The starting design was a 77-residue helical minibinder, modelled against a TetR-like C-terminal domain-containing protein from Paracoccus, with its first two helices lying across a largely helical patch of the target.

Target sequence: MAESAMMVLNQTLIDCVAAARRDDPVAQFLAIANGYVEWAHRHPREFRIVGSMPAGNFEGNERLMRYEASIHELMIRLLQRAQASGLIARDQDLVTFVSVAHTFAYGVASKMLLGDLARWNPGSSDIEAARPTCASLSCTCCARRVRRSRD

Starting binder sequence: MDEEDRRLVIELLDIIRKVPGGIDLYFAVIRLWTADPSEISDDEVDYVLSPLPRSPSPSSEIIRRFAEELRRRRRRR

The two are predicted to dock like this:
């Protein structure tokens, strides 16, 4: 069901964060996005169930809302650490950025499962194309001016 | 160093996978792992880890080593 799918997703994302470099909150954040794509690849049925649920079904389910809130909180905390360390811009709106990253990762996973990514990347499977596409989030997080900010 | 620390966290998460209702413990452990070391107290570490088995075992040794590593990180910073 949706609850068990969300539990496995959360465990997968947390395992990915634990495997990333401890002192690199940007890498830890990107590991969440990559973990989401990997989860969708391994569990396409569960991805479609969760991704097609109307918002009202989530808002009426206390456990599903907790799973979402917990991952959202983790993402914000990692980005806050990245700001504090000077790895991303201090004026970056973190809530908006998480929304963009989540939407982007969902789009990558969706296109991967539709076979759309392989069409644009001859010689690569959809999962092989999805990984570098998802990894491109780093270009947004780690803008070169972050390392040279006058702040 | 960092590789050893990651291995320790991964082993702890494997233990938690076997505990009923373990997803909240997953979040608590990763929250401690990713936190600024200056914001972690010994009491907070003990509180978060209190639901885990404490009997003498390989599992309890991993829990103790994780707590000691968090305390070490706090003292370095």
């Amino acid at each position: 069901m949706a609850e068990s799918a969300m539990m496995v997703l959360n465990q997968t994302l947390i395992d990915c964060v634990a495997a990333a470099r401890r002192d690199d909150p940007v890498a830890q954040f990107l590991a969440i996005a990559n973990g989401y794509v990997e989860w969708a690849h391994r569990h396409p049925r569960e991805f479609r169930i969760v991704g097609s649920m109307p918002a009202g079904n989530f808002e009426g389910n206390e456990r599903l809302m907790r799973y979402e809130a917990s991952i959202h909180e983790l993402m914000i905390r990692l980005l806050q650490r990245a700001q504090a360390s000077g790895l991303i811009a201090r004026d970056q709106d973190l809530v908006t950025f998480v929304s963009v990253a989540h939407t982007f990762a969902y789009g990558v996973a969706s296109k991967m499962l539709l076979g759309d990514l392989a069409r644009w990347n001859p010689g690569s499977s959809d999962i092989e194309a999805a990984r570098p596409t998802c990894a491109s989030l780093s270009c947004t997080c780690c803008a070169r001016r972050v390392r040279r900010s006058r702040d | 160093m960092d590789e050893e620390d990651r291995r320790l966290v991964i082993e702890l998460l494997d233990i938690i996978r076997k505990v009923p209702g373990g997803i909240d413990l997953y979040f608590a452990v990763i929250r401690l792992w990713t936190a600024d070391p200056s914001e972690i107290s010994d009491d907070e570490v003990d509180y978060v880890l209190s639901p885990l088995p404490r009997s003498p075992s390989p599992s309890s040794e991993i829990i103790r080593r994780f707590a000691e590593e968090l305390r070490r990180r706090r003292r370095r910073r």

Binder Leu13, Tyr26, Phe27 and Ile30 gathered around target Ile14 to form a hydrophobic centre. Around it, binder Asp2, Arg17 and Asp24 made salt bridges with target Arg22, Asp15 and Arg66, respectively, while binder Arg31 and Arg73 lay near the like charges of target Arg77 and Arg22. All structures and changes in binding described here were computed, and none was measured in the laboratory. Each round introduced replacements into the parent, the best binder up to that point.

## Round 1: positions 6 and 10

Introduced into the starting binder, p.Arg6Lys + p.Ile10Tyr was a predicted setback for binding. Binder Arg6 had rested against target Ala19 and hydrogen-bonded to its backbone, while binder Ile10 had grazed target Ala18 and Ala19. The variant could not be placed reliably, but lysine may have reached the backbone less well, or tyrosine may have been too bulky beside the alanines. The parent was retained.

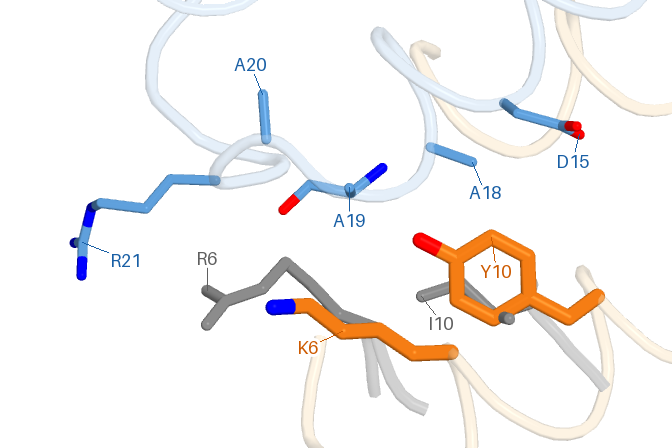
The replacements p.Arg6Lys + p.Ile10Tyr, with old side chains in gray, new ones in orange, and target residues including Ala18 and Ala19 in blue. Dashes in these pictures mark polar contacts in a single prediction; the discussion ignores those that don't recur across predictions.

## Round 2: positions 30 and 31

Relative to the parent, p.Ile30Phe + p.Arg31Trp was predicted to bind far worse. Binder Ile30 had fitted against target Ile14, Val17 and Ala18, and binder Arg31 had made a backbone hydrogen bond with target Arg77. No dependable arrangement emerged for the variant, which was discarded. Two adjacent aromatic rings may have prevented the helices from approaching closely.

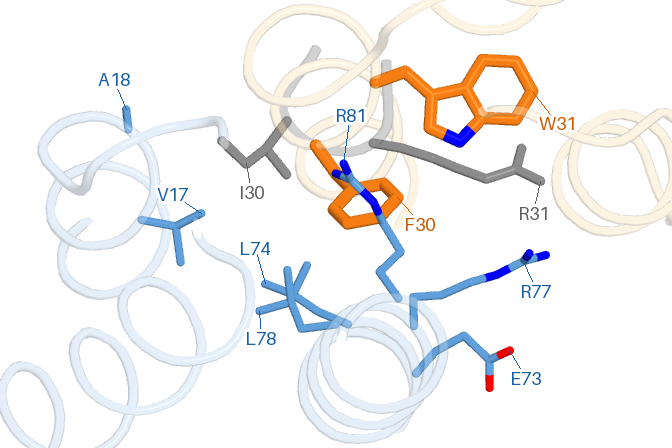
The site of p.Ile30Phe + p.Arg31Trp, with target Val17, Ala18, Leu74 and Arg77.

## Round 3: positions 27 and 30

The pair p.Phe27Tyr + p.Ile30Arg weakened predicted binding and was not kept. Binder Phe27 had contacted target Asn10, Ile14, Ser70 and Ile71, next to the nonpolar patch covered by binder Ile30. The new contacts were uncertain. Burying a charged arginine on that patch would plausibly be costly, although its effect was not separated from that of the tyrosine.

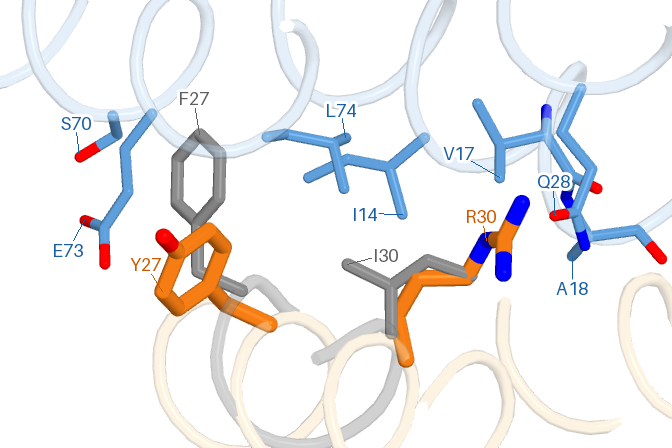
The p.Phe27Tyr + p.Ile30Arg variant overlaid on the parent's pose, near target Ile14, Val17, Ala18 and Ser70.

## Round 4: positions 13 and 26

Once p.Leu13Phe + p.Tyr26Ser was introduced, the modelled interaction weakened sharply. Both original residues had leaned on target Ile14, and binder Tyr26 had also touched target Gln11 and hydrogen-bonded to target Asp15. With the variant's position unresolved, one possible reading was that serine left a gap while phenylalanine crowded its surroundings. The parent stood.

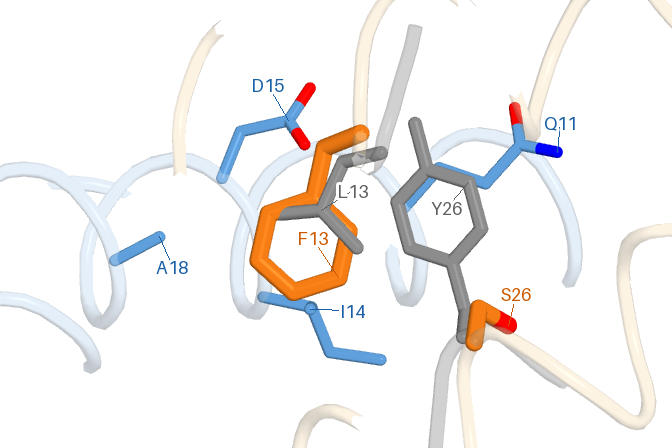
The p.Leu13Phe + p.Tyr26Ser variant superimposed on the parent's pose, beside target Gln11, Ile14 and Asp15.

## Round 5: positions 2 and 31

With p.Asp2Gln + p.Arg31Val in place, the binder was predicted to fall far short of the parent, and it was set aside. Neutral glutamine could not preserve the salt bridge to target Arg22. Valine removed a like charge near target Arg77, but its short, branched side chain may have suited that contact, or the helix itself, poorly. No reliable complex was available to distinguish these explanations.

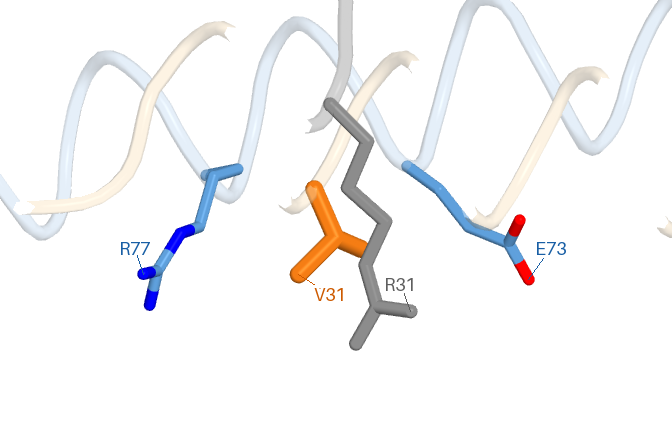
The replacement p.Arg31Val beside target Glu73 and Arg77.

## Round 6: positions 17 and 73

Relative to the parent, p.Arg17Trp + p.Arg73Lys made the design a much poorer predicted binder. Tryptophan removed the charge that had paired with target Asp15, whereas lysine kept a positive charge at the position facing target Arg22. Loss of the salt bridge was a plausible cause, though the variant's placement remained uncertain. Neither replacement was kept.

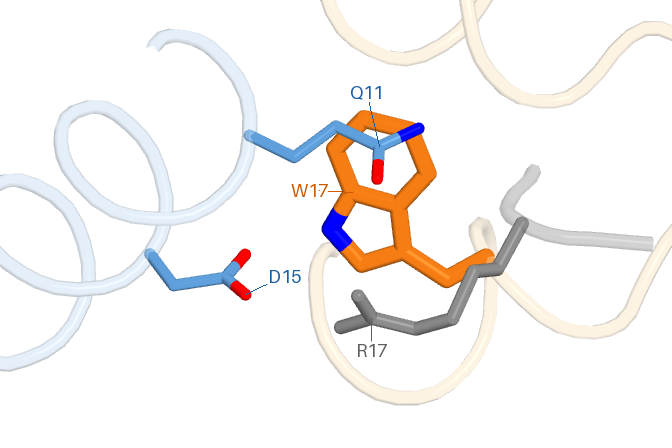
The replacement p.Arg17Trp laid onto the parent's pose, with target Gln11 and Asp15.

## Round 7: positions 13 and 23

Introduced into the parent, p.Leu13Ser + p.Ile23Leu was a large setback for computed binding. Binder Leu13 had covered part of target Ile14, and binder Ile23 had met target Tyr67. The variant found no convincing position and was dropped. Exchanging leucine for a small polar serine was the more drastic change and may have opened the hydrophobic centre to water.

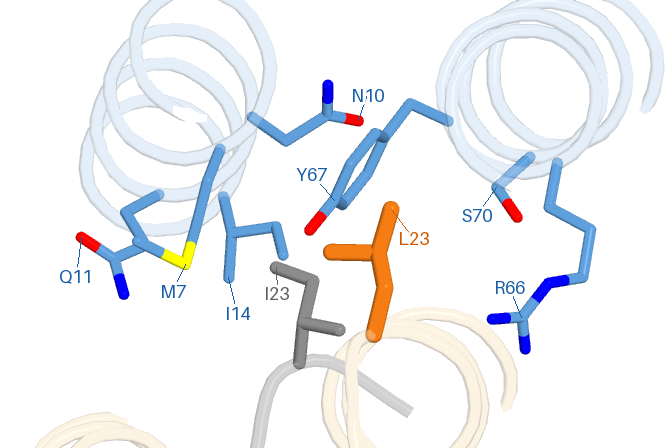
The replacement p.Ile23Leu among target Met7, Asn10, Gln11 and Tyr67.

## Round 8: positions 26 and 27

Compared with the parent, p.Tyr26Met + p.Phe27Tyr was predicted to bind far better. Binder Met26 gave up the hydrogen bond to target Asp15 but stayed against target Gln11 and Ile14. Binder Tyr27 lost contact with target Ile71, kept target Asn10, Ile14 and Ser70, and added a hydrogen bond to that asparagine. Binder Ile10 also settled against target Ala19.

Flexible methionine may have eased the fit while the tyrosine hydroxyl found a polar partner, although neither could be credited alone. The result also suggested that arginine at binder position 30 had been the liability in round 3. This variant became the parent.

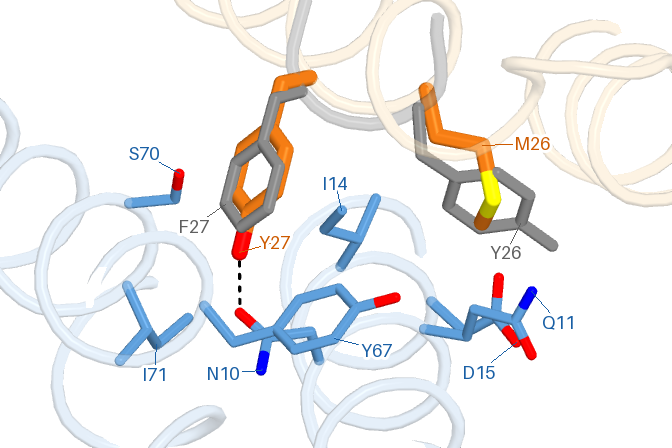
The site of p.Tyr26Met + p.Phe27Tyr, with target Asn10, Gln11, Ile14 and Ser70.

## Round 9: positions 10 and 23

The pair p.Ile10Leu + p.Ile23Leu improved predicted binding. Binder Leu10 extended the existing contact with target Ala19 to target Asp15 and Ala18, and binder Leu23 reached target Asn10 in addition to Gln11 and Tyr67. A backbone hydrogen bond between binder Trp33 and target Arg22 was lost. Leucine branches farther from the backbone than isoleucine and favors helices more, which may have allowed broader packing without extra bulk. Both replacements were carried forward.

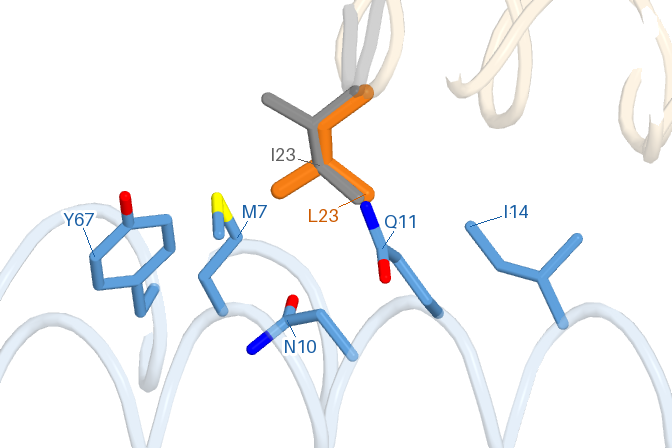
The replacement p.Ile23Leu near target Asn10, Gln11 and Tyr67.

## Round 10: positions 13 and 35

Once p.Leu13Gln + p.Ala35Met was introduced, the computed interaction weakened greatly. Binder Gln13 still touched target Ile14 and gained a hydrogen bond to the backbone of target Gln11, while binder Met35 remained as peripheral as the alanine. The binder shifted, however: its Leu23 moved from target Asn10 and Gln11 to target Met6 and Met7, and its Arg17 lost the salt bridge with target Asp15. The new contacts apparently did not compensate, and the parent was retained.

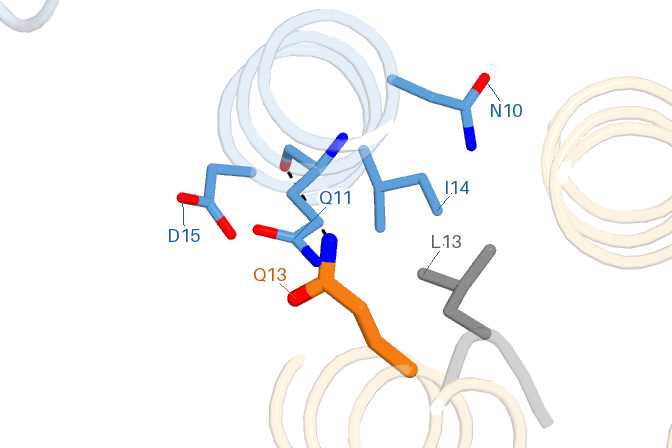
The replacement p.Leu13Gln, with the parent laid onto the new pose, beside target Gln11, Ile14 and Asp15.

## Round 11: positions 13 and 17

With p.Leu13Phe + p.Arg17Ile in place, the binder was expected to underperform the parent by a wide margin. The pair enlarged a side chain facing target Ile14 and removed the charged partner of target Asp15. Either could have been responsible, and the variant's contacts could not be established. It was not carried forward.

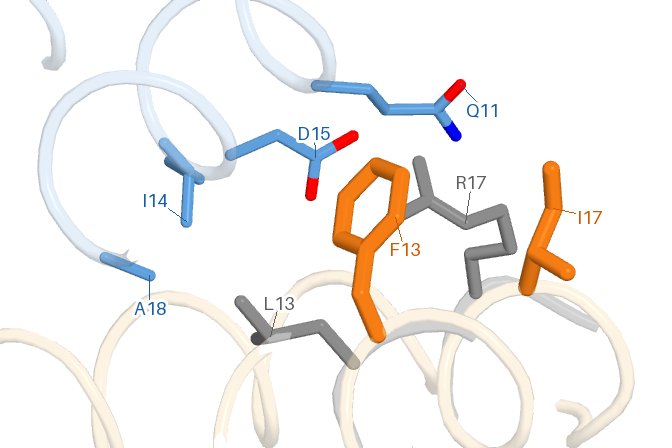
The p.Leu13Phe + p.Arg17Ile variant overlaid on the parent's pose, with target Ile14 and Asp15.

## Round 12: positions 13 and 73

Relative to the parent, p.Leu13Val + p.Arg73Lys gave a much poorer predicted binder, which was discarded. Binder Val13 still met target Ile14, but binder Lys73 made no lasting contact, whereas the arginine had lain against target Arg22. Binder Leu10 lost target Asp15, although binder Trp33 regained its backbone hydrogen bond and binder Thr34 reached target Gln28. Arginines can stack despite their like charges, so losing that contact may have mattered, as may valine's shorter reach. The contacts did not clearly explain so large a decline.

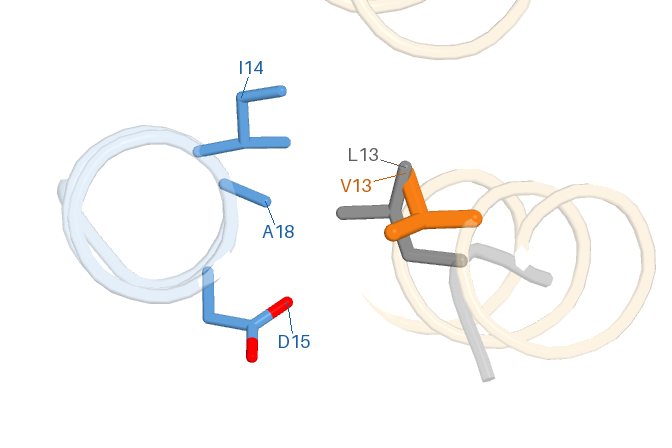
The replacement p.Leu13Val facing target Ile14, Asp15 and Ala18.

## Round 13: positions 34 and 36

Introduced into the parent, p.Thr34Val + p.Asp36Glu was a major setback for modelled binding. Binder Thr34 had hydrogen-bonded to target Arg77, touched target Leu78 and made a backbone hydrogen bond with target Arg81, which binder Asp36 only brushed. Valine resembles threonine in shape but lacks its hydroxyl, so a polar contact may have been lost, though no trustworthy placement confirmed this. The parent was unchanged.

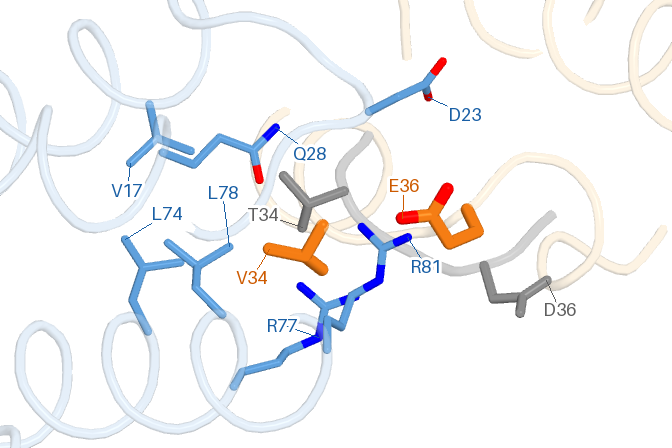
The p.Thr34Val + p.Asp36Glu variant laid onto the parent's pose, near target Arg77, Leu78 and Arg81.

## Round 14: positions 6 and 31

Compared with the parent, p.Arg6Leu + p.Arg31Lys was predicted to bind far worse and was dropped. Binder Arg6 had rested on target Ala19, and binder Arg31 on target Arg77. Leucine shortened the first side chain and removed its charge, while lysine preserved the potential repulsion at the second. The variant's geometry was uncertain, and the old contacts offered no clear cause.

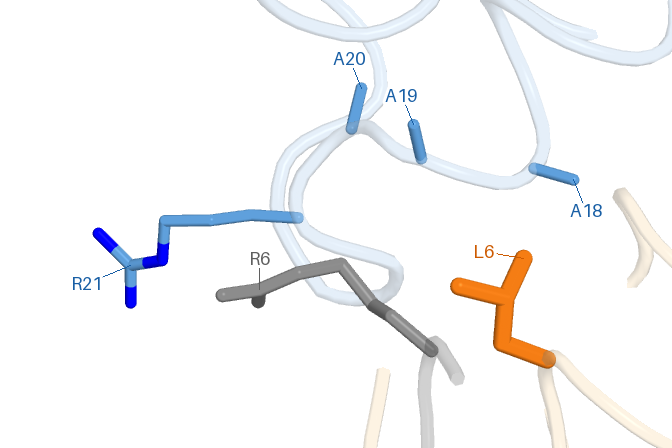
The replacement p.Arg6Leu beside target Ala18, Ala19, Ala20 and Arg21.

## Round 15: positions 13 and 30

The pair p.Leu13Tyr + p.Ile30Met greatly weakened predicted binding. Both original residues had pressed against target Ile14, with binder Ile30 also covering target Val17 and Ala18. No well-defined complex resulted, perhaps because a large ring and a longer, unbranched chain could not reproduce that compact fit. The parent stood.

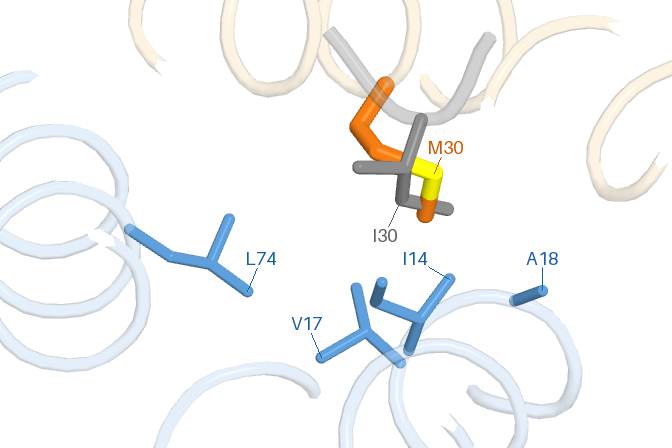
The replacement p.Ile30Met among target Ile14, Val17, Ala18 and Leu74.

## Round 16: positions 31 and 36

Once p.Arg31Asn + p.Asp36Glu was introduced, the predicted interaction strengthened. Binder Asn31 kept contact with target Arg77 without presenting a like charge, and binder Glu36 only skimmed target Arg81 and Ser85. Relief of repulsion was a plausible contributor, but neutral tryptophan and valine had both appeared at binder position 31 in losing pairs, so a small polar side chain may also have mattered. A contribution from the glutamate could not be excluded. This variant became the parent.

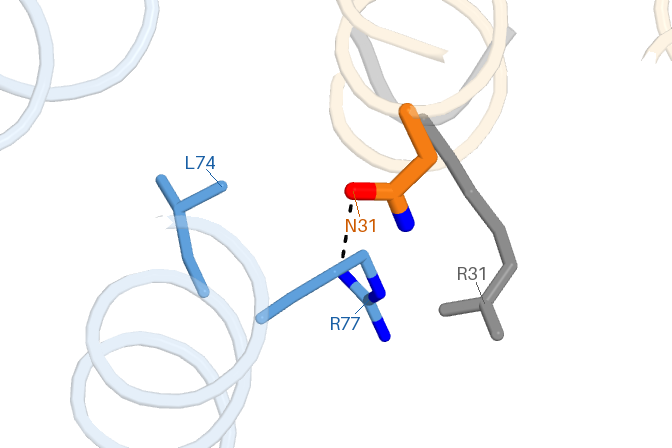
The replacement p.Arg31Asn next to target Leu74 and Arg77.

## Round 17: positions 2 and 34

With p.Asp2Glu + p.Thr34Val in place, the binder was predicted to underperform the parent. Binder Asp2 had by then no persistent contact, whereas Glu2 formed a salt bridge with target Arg21 and a hydrogen bond to the backbone of target Arg22, but also approached the like charge of target Asp23. Binder Val34 kept threonine's contacts with target Gln28 and Arg81 and added target Leu78. These mostly gained contacts did not explain the decline, though the new repulsion or the missing hydroxyl may have contributed. The parent was retained.

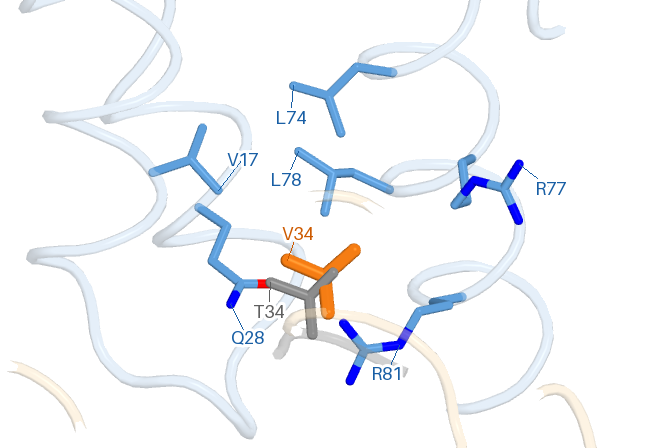
The replacement p.Thr34Val near target Gln28, Leu78 and Arg81.

## The final design and the target's preferences

The best design came from round 16 and carried p.Ile10Leu + p.Ile23Leu + p.Tyr26Met + p.Phe27Tyr + p.Arg31Asn + p.Asp36Glu. It was predicted to bind far better than the starting design, with a confidently modelled interface.

Final binder sequence: MDEEDRRLVLELLDIIRKVPGGLDLMYAVINLWTAEPSEISDDEVDYVLSPLPRSPSPSSEIIRRFAEELRRRRRRR

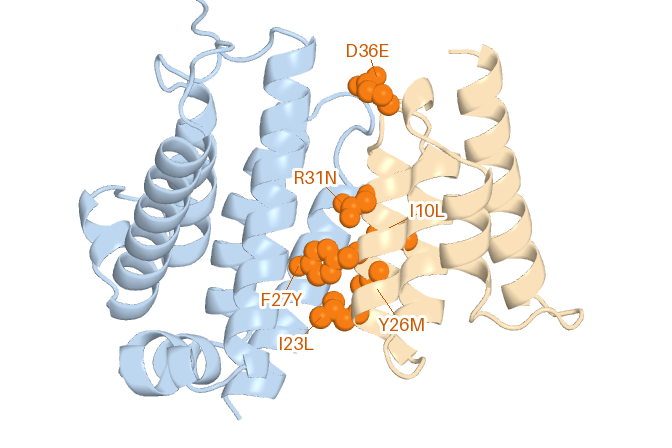
The whole final complex, with the target in pale blue, the binder in pale orange and the side chains that differ from the start as orange spheres.

Because replacements were always paired, preferences at single positions remained inferences. The predictions favored a closely fitted hydrophobic centre around target Ile14, built from binder Leu13, Met26, Tyr27 and Ile30, with the tyrosine also hydrogen-bonding to target Asn10. Leucines at binder positions 10 and 23 broadened this packing. At the rim, they favored positive binder Arg17 opposite target Asp15, neutral polar binder Asn31 beside target Arg77, and hydroxyl-bearing binder Thr34 near target Gln28 and Arg81. Binder Arg6 remained against target Ala19, and binder Trp33 and Arg73 against target Arg22.

The predictions disfavored every pair that replaced binder Leu13, whether with a smaller, polar or aromatic residue, and every pair that gave binder position 30 an aromatic, charged or longer side chain. They also argued against hydrophobic residues at binder position 17, valine at 34, and replacing the arginines at 6 and 73. Overall, they favored modest adjustments of shape around the hydrophobic centre, with the neighbouring salt bridge to target Asp15 left intact.